Redesigning an antibody Fv against a Tenacibaculum lipocalin-like protein

The target was a lipocalin-like domain-containing protein from Tenacibaculum, and the sequence used may represent just one domain of it. The binding site lay mostly on strands rich in aliphatic and aromatic side chains, bordered by polar and charged residues and several loops.

Target sequence: MKRVIILLFLMLGTTSLSYSQELKTLVSGKWFVDSMKIGDEKFEFSDGKNWLELSPDGRYQVMMSNKEESGTWKLIAGAKELEFDNESFEENLKIEKITETMLLVSARNKETIYTMWLKK

Starting Fv: VH: EVQLQQSGPGLVKPSQTLSLTCAISGDSLTNSLSAWNWIRQSPSRGLEWLGRTYYRSRWHNDYAVSVKSRITINPDTSKNQFSLQLNSVTPEDTAVYYCARQLVFEWWTLPFIILNVWGQGTMVTVSS VL: QAVVTQPASVSGSPGQSITISCTGTSSDIGRNNYVSWYQQHPGKAPKLIIYEAGARPSGISYRFSGSKSGNTASLTISGLQAEDEANYYCSSYNGGFSFGGGTKVTVL

A model of the two together, with the target as the first chain:
């Protein structure tokens, strides 16, 4: 009984870490901005000039509008959120969808929802 | 859908204050991704940016150097409107005045520095 | 002085392509992609047709294209049509907006 309970806690613990590691693996890498939606307005960016690179070690690099920036990022796996060390963000980005090739993030500012579609 | 509706008098006497209002629907005056601009257009000066107001943790104003000493742009959050006041007007201030929403999406430096929604325009004549 | 310079007029025949230049400096046009183009018909407000030097908002015809090289941005209108007859303004951004003097497009 006591050994089984200990093994179950270890398996639950390793399963939880494996989920967080799997999500972090999916999110990590270089993402190219494809499009953005602000309220009901959609904007296309699919020329490969705007990108975000999320390193597994918690560093990011970004190229937007011919300007490079860098900083730190975190995955908040339980909430499916991305946190950036950058003053341009008032809230964490919510991961709405992620696959090996697609990342959809969103945030709210008052009454407006912003979404960004990124691809690998 | 974001829309801007302008109001204000079309005739102002020299040395007085030009005063216009822009009412916002479909967006909030305090949306951190928007800035609220005034632009004017005349045959002699073309399109001329005058200034803006926007909310980022606090209210900010930026004014064009050419009018900085005479201009005030005020938000009114209770009415979801913003106003233009231009003091000590002369005939050189005769123009069509536009309000416009600047989309300022700055996740990092994302390339949204655009005036994508414009009011209908208000012709203001400064004449004695 | 205007920071951003445009030709006063450009003309073309229906179906042809025309190009409008917008010239600034390395401090504005040459430093970032915050170049926009606006179309204005008589009596109407300006309408955004190009942003980030070459992107189109939803609803803007593919006949409008933009590009930038060095300190010069360009708007190209292909398949010129009568409704393209209007004034066209470029803008740059350096803490505030600067507009070009406008280009009158005439369809012959």
């Amino acid at each position: 009984m006591k050994r089984v309970i200990i093994l179950l806690f270890l398996m639950l613990g390793t399963t939880s870490l494996s989920y967080s590691q799997e999500l972090k693996t999916l999110v990590s890498g270089k993402w190219f901005v494809d499009s953005m939606k602000i309220g009901d307005e959609k904007f296309e960016f699919s020329d490969g000039k705007n990108w975000l690179e999320l390193s597994p070690d918690g560093r990011y690099q970004v190229m937007m509008s011919n300007k490079e920036e860098s900083g730190t990022w975190k995955l908040i796996a339980g909430a499916k959120e991305l946190e950036f060390d950058n003053e341009s963000f008032e809230e964490n980005l919510k991961i709405e969808k992620i696959t090996e090739t697609m990342l959809l993030v969103s945030a709210r500012n008052k009454e407006t929802i912003y979404t960004m579609w990124l691809k690998k | 859908e974001v829309q801007l509706q302008q109001s204000g008098p079309g005739l102002v006497k020299p040395s007085q204050t030009l005063s216009l209002t822009c009412a916002i629907s479909g967006d909030s005056l305090t949306n951190s991704l928007s800035a609220w601009n005034w632009i004017r257009q005349s045959p002699s000066r073309g399109l001329e940016w005058l200034g803006r107001t926007y909310y980022r943790s606090r209210w900010h104003n930026d004014y064009a150097v050419s009018v900085k000493s005479r201009i005030t742009i005020n938000p009114d959050t209770s009415k979801n409107q913003f106003s233009l006041q231009l003091n000590s007007v002369t005939p050189e201030d005769t123009a069509v005045y536009y309000c416009a929403r600047q989309l300022v999406f700055e996740w990092w430096t994302l390339p949204f520095i655009i005036l994508n929604v414009w009011g209908q325009g208000t012709m203001v004549t400064v004449s004695s | 002085q205007a920071v951003v310079t445009q030709p006063a007029s450009v003309s073309g025949s229906p179906g042809q392509s025309i190009t409008i230049s917008c010239t600034g400096t390395s401090s504005d046009i040459g430093r970032n992609n915050y170049v926009s183009w606006y179309q204005q018909h008589p009596g109407k407000a300006p309408k955004l047709i190009i942003y980030e030097a070459g992107a189109r908002p939803s609803g803007i015809s593919y006949r409008f294209s933009g590009s930038k090289s060095g300190n010069t941005a360009s708007l190209t209108i292909s398949g010129l049509q009568a409704e393209d007859e209007a004034n066209y303004y470029c803008s740059s951004y350096n803490g505030g907006f600067s507009f070009g003097g406008g280009t009158k497009v005439t369809v012959l």

In the starting model, heavy-chain CDR-H3 supplied most of the interface, with heavy-chain CDR-H1 and the light chain at its edges. Residues are numbered sequentially along each chain, not by an antibody scheme. All structures were computer models, and their effects on binding were predicted, not measured.

1. The heavy-chain D27E candidate was predicted to bind the target about as well as the starting design, which remained the running best. Asp27, in CDR-H1, only grazed target Thr112, and the longer Glu found no stable partner. Heavy-chain Asn31 gained a hydrogen bond to Thr112, but exchanging acids at the rim apparently mattered little.

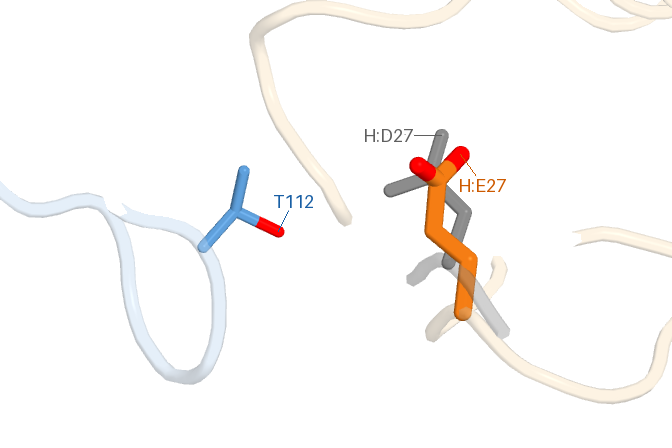
Heavy-chain D27E beside target Thr112, with the old side chain in gray, the new one in orange and target residues in blue. Each close-up shows one of several predicted models, with close polar atoms joined by dashes; a bond that most other predictions lack is treated as absent in the text.

2. Applied to the running best, light-chain Y51I strongly favored predicted binding and was carried forward. The framework Tyr had rested against target Phe43 and Phe45 and hydrogen-bonded to the backbone of target Glu44, whereas Ile kept only Phe43. The pose shifted, bringing heavy-chain Ser32 to target Glu111 and heavy-chain Phe105 to target Asn109 while other contacts broke. The local losses could not explain the gain, which may have come from this reseating of the Fv.

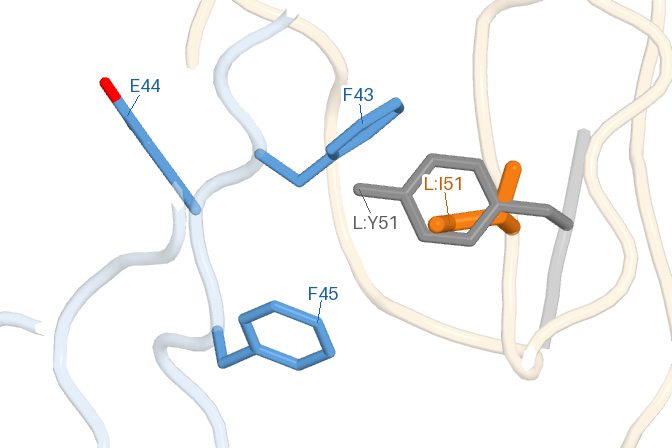
Light-chain Y51I with target Phe43, Glu44 and Phe45.

3. Calculations indicated that heavy-chain L33E was roughly neutral toward complex formation, and it was not kept. Leu33, in CDR-H1, lay against target Thr112. Glu preserved that contact and added hydrogen bonds to the threonine's side chain and backbone. These may only have repaid the cost of drawing a carboxylate out of water.

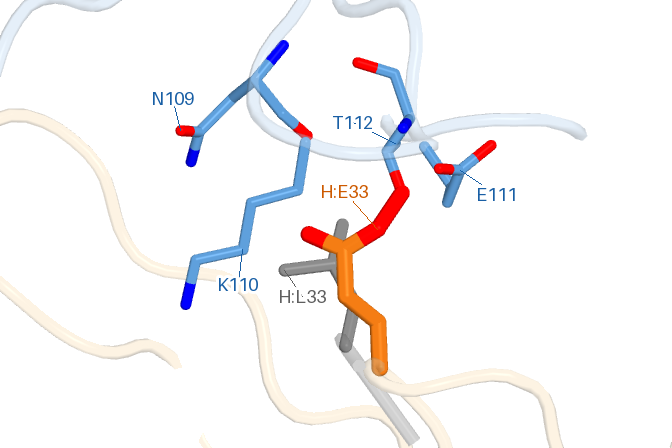
Heavy-chain L33E with target Asn109, Lys110, Glu111 and Thr112.

4. The heavy-chain replacement R101Q was predicted to underperform the running best and was dropped. Arg101, in CDR-H3, had formed a salt bridge with target Glu41 in the starting model, although it now barely reached it. The shorter, neutral Gln made no lasting target contact. Even a loose charge attraction may have been useful, and heavy-chain contacts with target Asn109 and Glu111 also disappeared.

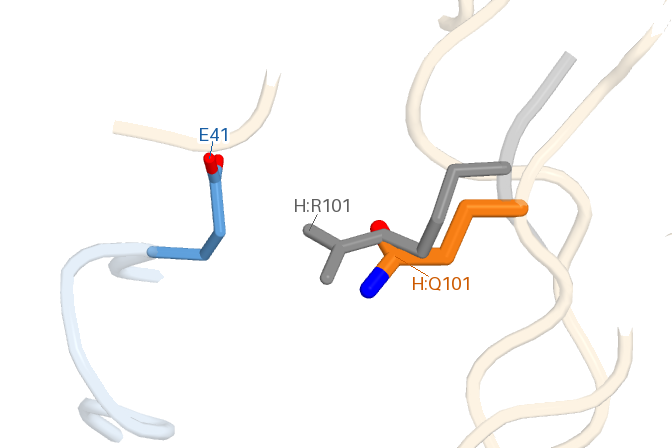
Heavy-chain R101Q with target Glu41.

5. The heavy-chain L33S candidate was a better predicted binder and became the running best. Ser gave up the leucine's packing against target Thr112 and hydrogen-bonded to target Tyr114. Heavy-chain Trp108 also picked up target Met64 and Leu93, while some contacts with target Asn109 and Glu111 were lost. Since Glu had brought no benefit here, polarity alone seemed insufficient, and a small, uncharged hydroxyl may have let the loops settle better.

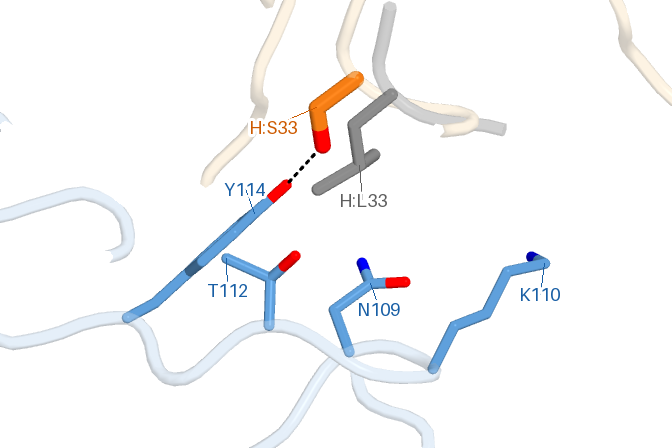
Heavy-chain L33S with target Asn109, Lys110, Thr112 and Tyr114.

6. Heavy-chain F112L disfavored binding in the models and was set aside. This CDR-H3 ring had spanned target Met36, Phe45, Met64 and Ser65, but Leu reached only the methionines. Hydrophobicity was evidently not enough, and the patch probably needed the breadth of an aromatic ring.

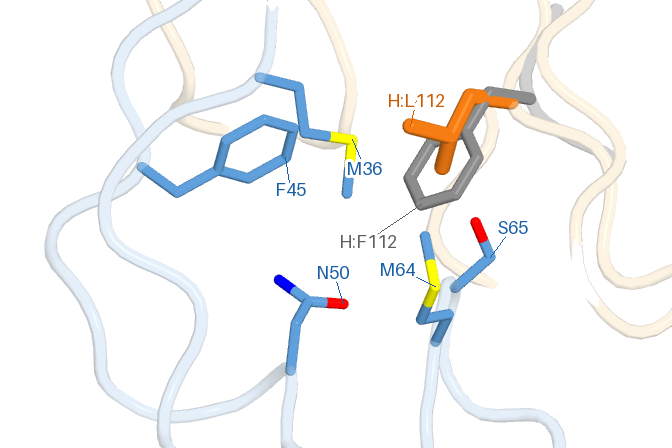
Heavy-chain F112L with target Met36, Phe45, Met64 and Ser65.

7. Calculations indicated that heavy-chain F105Y disfavored complex formation, so Phe stayed. Both rings sat against target Met36, Ile38 and Tyr114 from this CDR-H3 position, and elsewhere heavy-chain Leu110 lost target Glu68. The contacts offered no clear explanation, though an unpaired hydroxyl in nonpolar surroundings would be a plausible cost.

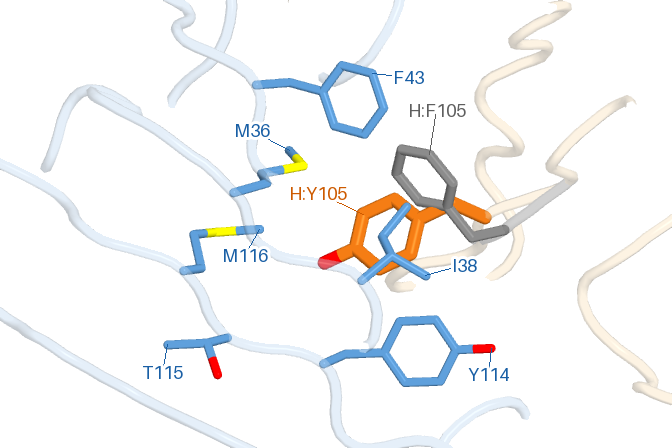
Heavy-chain F105Y with target Met36, Ile38, Phe43 and Tyr114.

8. Heavy-chain L103T fell short of the running best in predicted binding and was discarded. The CDR-H3 Leu had covered target Ile38 and Phe43, whereas Thr scarcely brushed Ile38. The pose moved, and heavy-chain Ser33 traded its bond to target Tyr114 for bonds to target Glu111 and Thr112. Thr was probably too short and polar for this greasy surface.

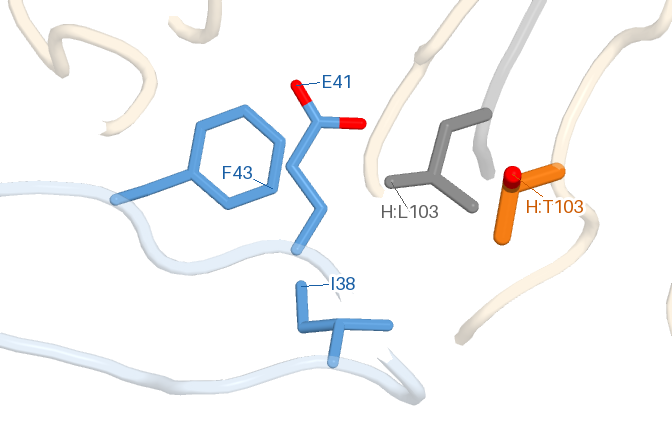
Heavy-chain L103T with target Ile38, Glu41 and Phe43.

9. The heavy-chain R101K candidate was predicted to bind less well than the running best and was not adopted. Arg101 was by now salt-bridged to target Glu41 again, and Lys held no steady contact despite keeping the charge. The hydrogen bond from heavy-chain Ser33 to target Tyr114 went too. This suggested that the reach and geometry of the guanidinium group mattered.

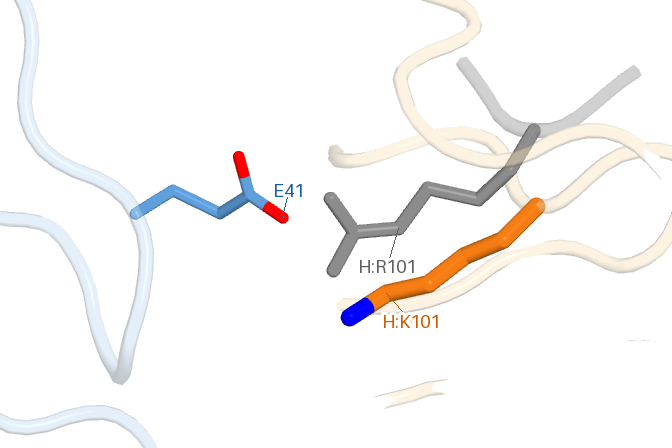
Heavy-chain R101K with target Glu41.

10. Applied to the running best, heavy-chain R101N weakened predicted binding, and Arg was retained. The short amide lost the salt bridge to target Glu41 and found no substitute. Nearby, heavy-chain Leu103 exchanged target Ile38 for Glu41, presumably a poorer partner for a hydrocarbon side chain.

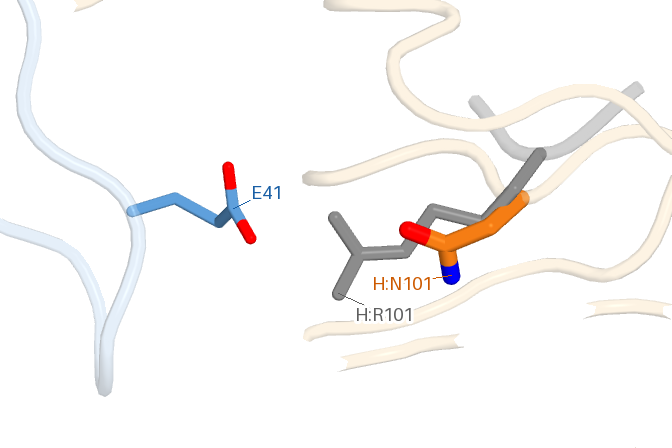
Heavy-chain R101N with target Glu41.

11. Heavy-chain I114M was computed to be about neutral toward complex formation, leaving the running best unchanged. Ile and Met both leaned on target Phe43 from CDR-H3. The pose shifted and several contacts were exchanged elsewhere, but either nonpolar side chain seemed able to do the local job.

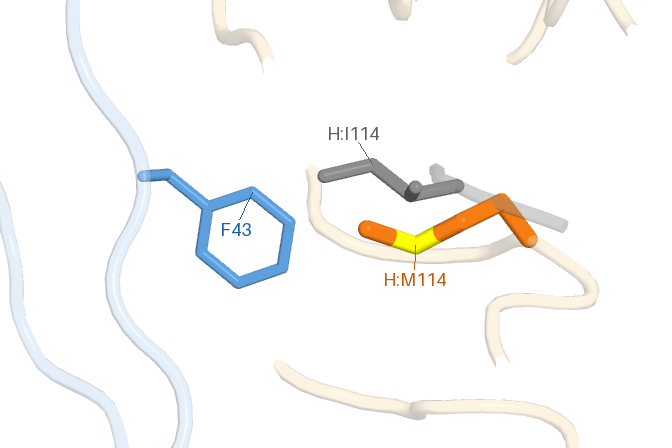
Heavy-chain I114M with target Phe43.

12. The heavy-chain replacement T109G was predicted to outperform the running best and took its place. Thr109, in CDR-H3, had touched target Ser88 and hydrogen-bonded to it through its own backbone. Gly kept only that bond, and neighboring heavy-chain Trp108 lost its backbone bond to Ser88. No new contact accounted for the improvement, but glycine's conformational freedom may have eased strain in the loop.

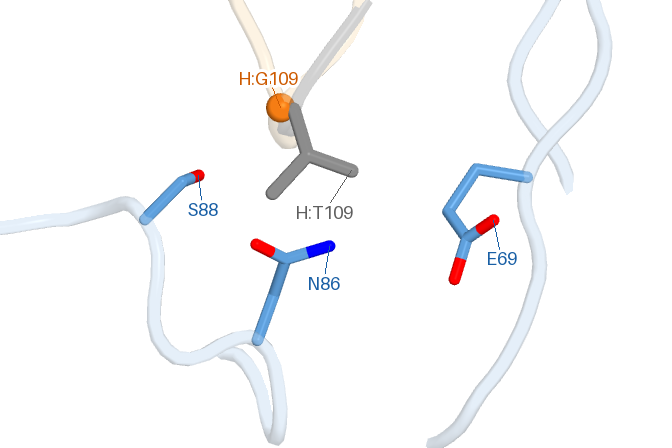
Heavy-chain T109G with target Glu69, Asn86 and Ser88.

13. The light-chain I51Y candidate was about as good a predicted binder as the running best, so Ile stayed. The restored Tyr kept target Phe43 and recovered Phe45 and the Glu44 backbone bond. In exchange, light-chain Ala55 lost Phe45 and light-chain Arg56 lost its own backbone bond to Glu44. The two arrangements seemed to offset each other, suggesting that the large earlier advantage of Ile depended on the surrounding sequence and pose.

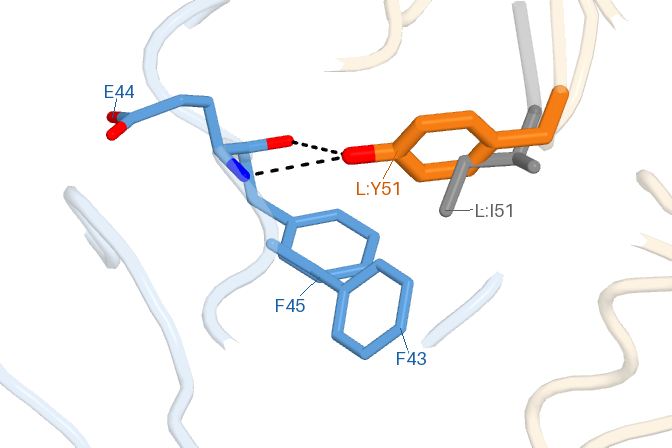
Light-chain I51Y with target Phe43, Glu44 and Phe45.

14. Heavy-chain R101H disfavored modelled binding and was not carried forward. His lost the salt bridge to target Glu41 and made no stable contact, while heavy-chain Leu103 came off target Phe43. New hydrogen bonds from CDR-H1 to target Glu111 and Thr112 did not compensate. Like Gln, Lys and Asn, His apparently lacked arginine's combination of length and charge.

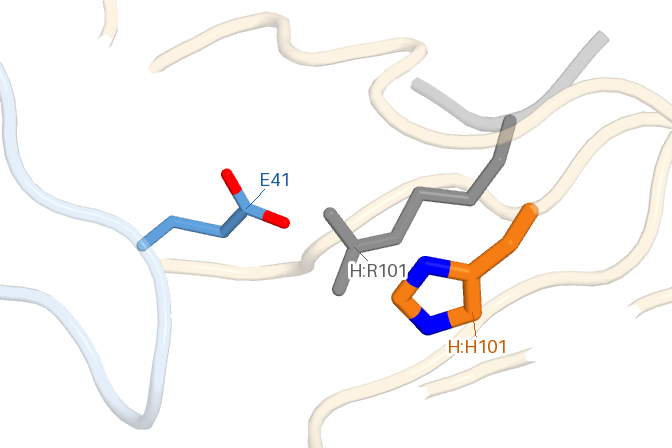
Heavy-chain R101H with target Glu41.

15. Calculations indicated that light-chain A55L strongly disfavored complex formation, and Ala was kept. Both side chains met target Phe45 from CDR-L2, but with Leu present, heavy-chain Phe112 lost Phe45 and heavy-chain Leu103 lost target Phe43. The added bulk may have wedged CDR-H3 away from these rings, although the loop gained contacts at target Ser88 and Phe89.

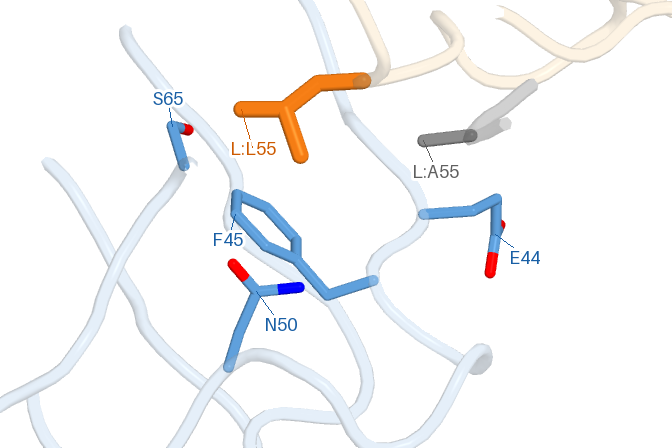
Light-chain A55L with target Glu44, Phe45, Asn50 and Ser65.

The best design overall was candidate 12, combining heavy-chain L33S/T109G with light-chain Y51I. It was predicted to bind far better than the starting Fv, and its interface was modelled with confidence.

Final Fv: VH: EVQLQQSGPGLVKPSQTLSLTCAISGDSLTNSSSAWNWIRQSPSRGLEWLGRTYYRSRWHNDYAVSVKSRITINPDTSKNQFSLQLNSVTPEDTAVYYCARQLVFEWWGLPFIILNVWGQGTMVTVSS VL: QAVVTQPASVSGSPGQSITISCTGTSSDIGRNNYVSWYQQHPGKAPKLIIIEAGARPSGISYRFSGSKSGNTASLTISGLQAEDEANYYCSSYNGGFSFGGGTKVTVL

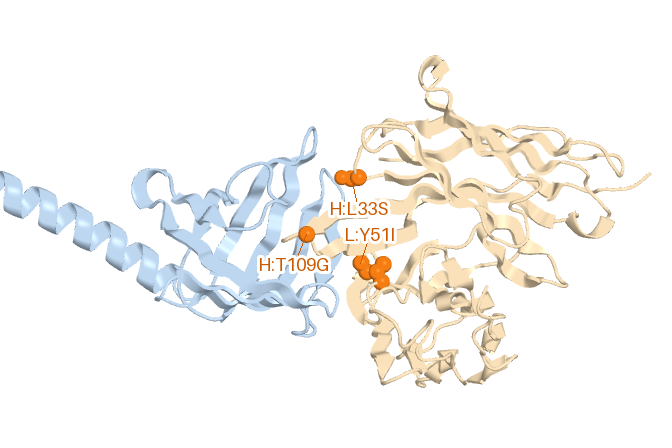
The whole final complex, with the target in pale blue, the binder in pale orange and the side chains that differ from the start as orange spheres.

For this target, the predictions favored a large, nonpolar CDR-H3 surface. Heavy-chain Trp108 lay among target Leu52, Tyr60, Val62, Met64, Phe84 and Phe89, and heavy-chain Trp107 against target Met36, Tyr114 and Met116, though neither tryptophan was varied. Around them, the heavy chain did best with Phe at 105 and 112 and Leu at 103, while Ile or Met at 114 served equally against target Phe43. Its preferred polar partners were Arg101 for target Glu41 and the small Ser33 for target Tyr114, with Gly109 beside target Ser88.

On the light chain, the predictions favored keeping Ala55 small next to target Phe45, and Ile at 51, although Tyr matched it in the final background. They argued against adding bulk at light-chain 55, shrinking or adding hydroxyls to the hydrophobic heavy-chain residues at 103, 105 and 112, and replacing heavy-chain Arg101, even with Lys. Extra hydrogen bonds at the rim did not by themselves improve predicted binding.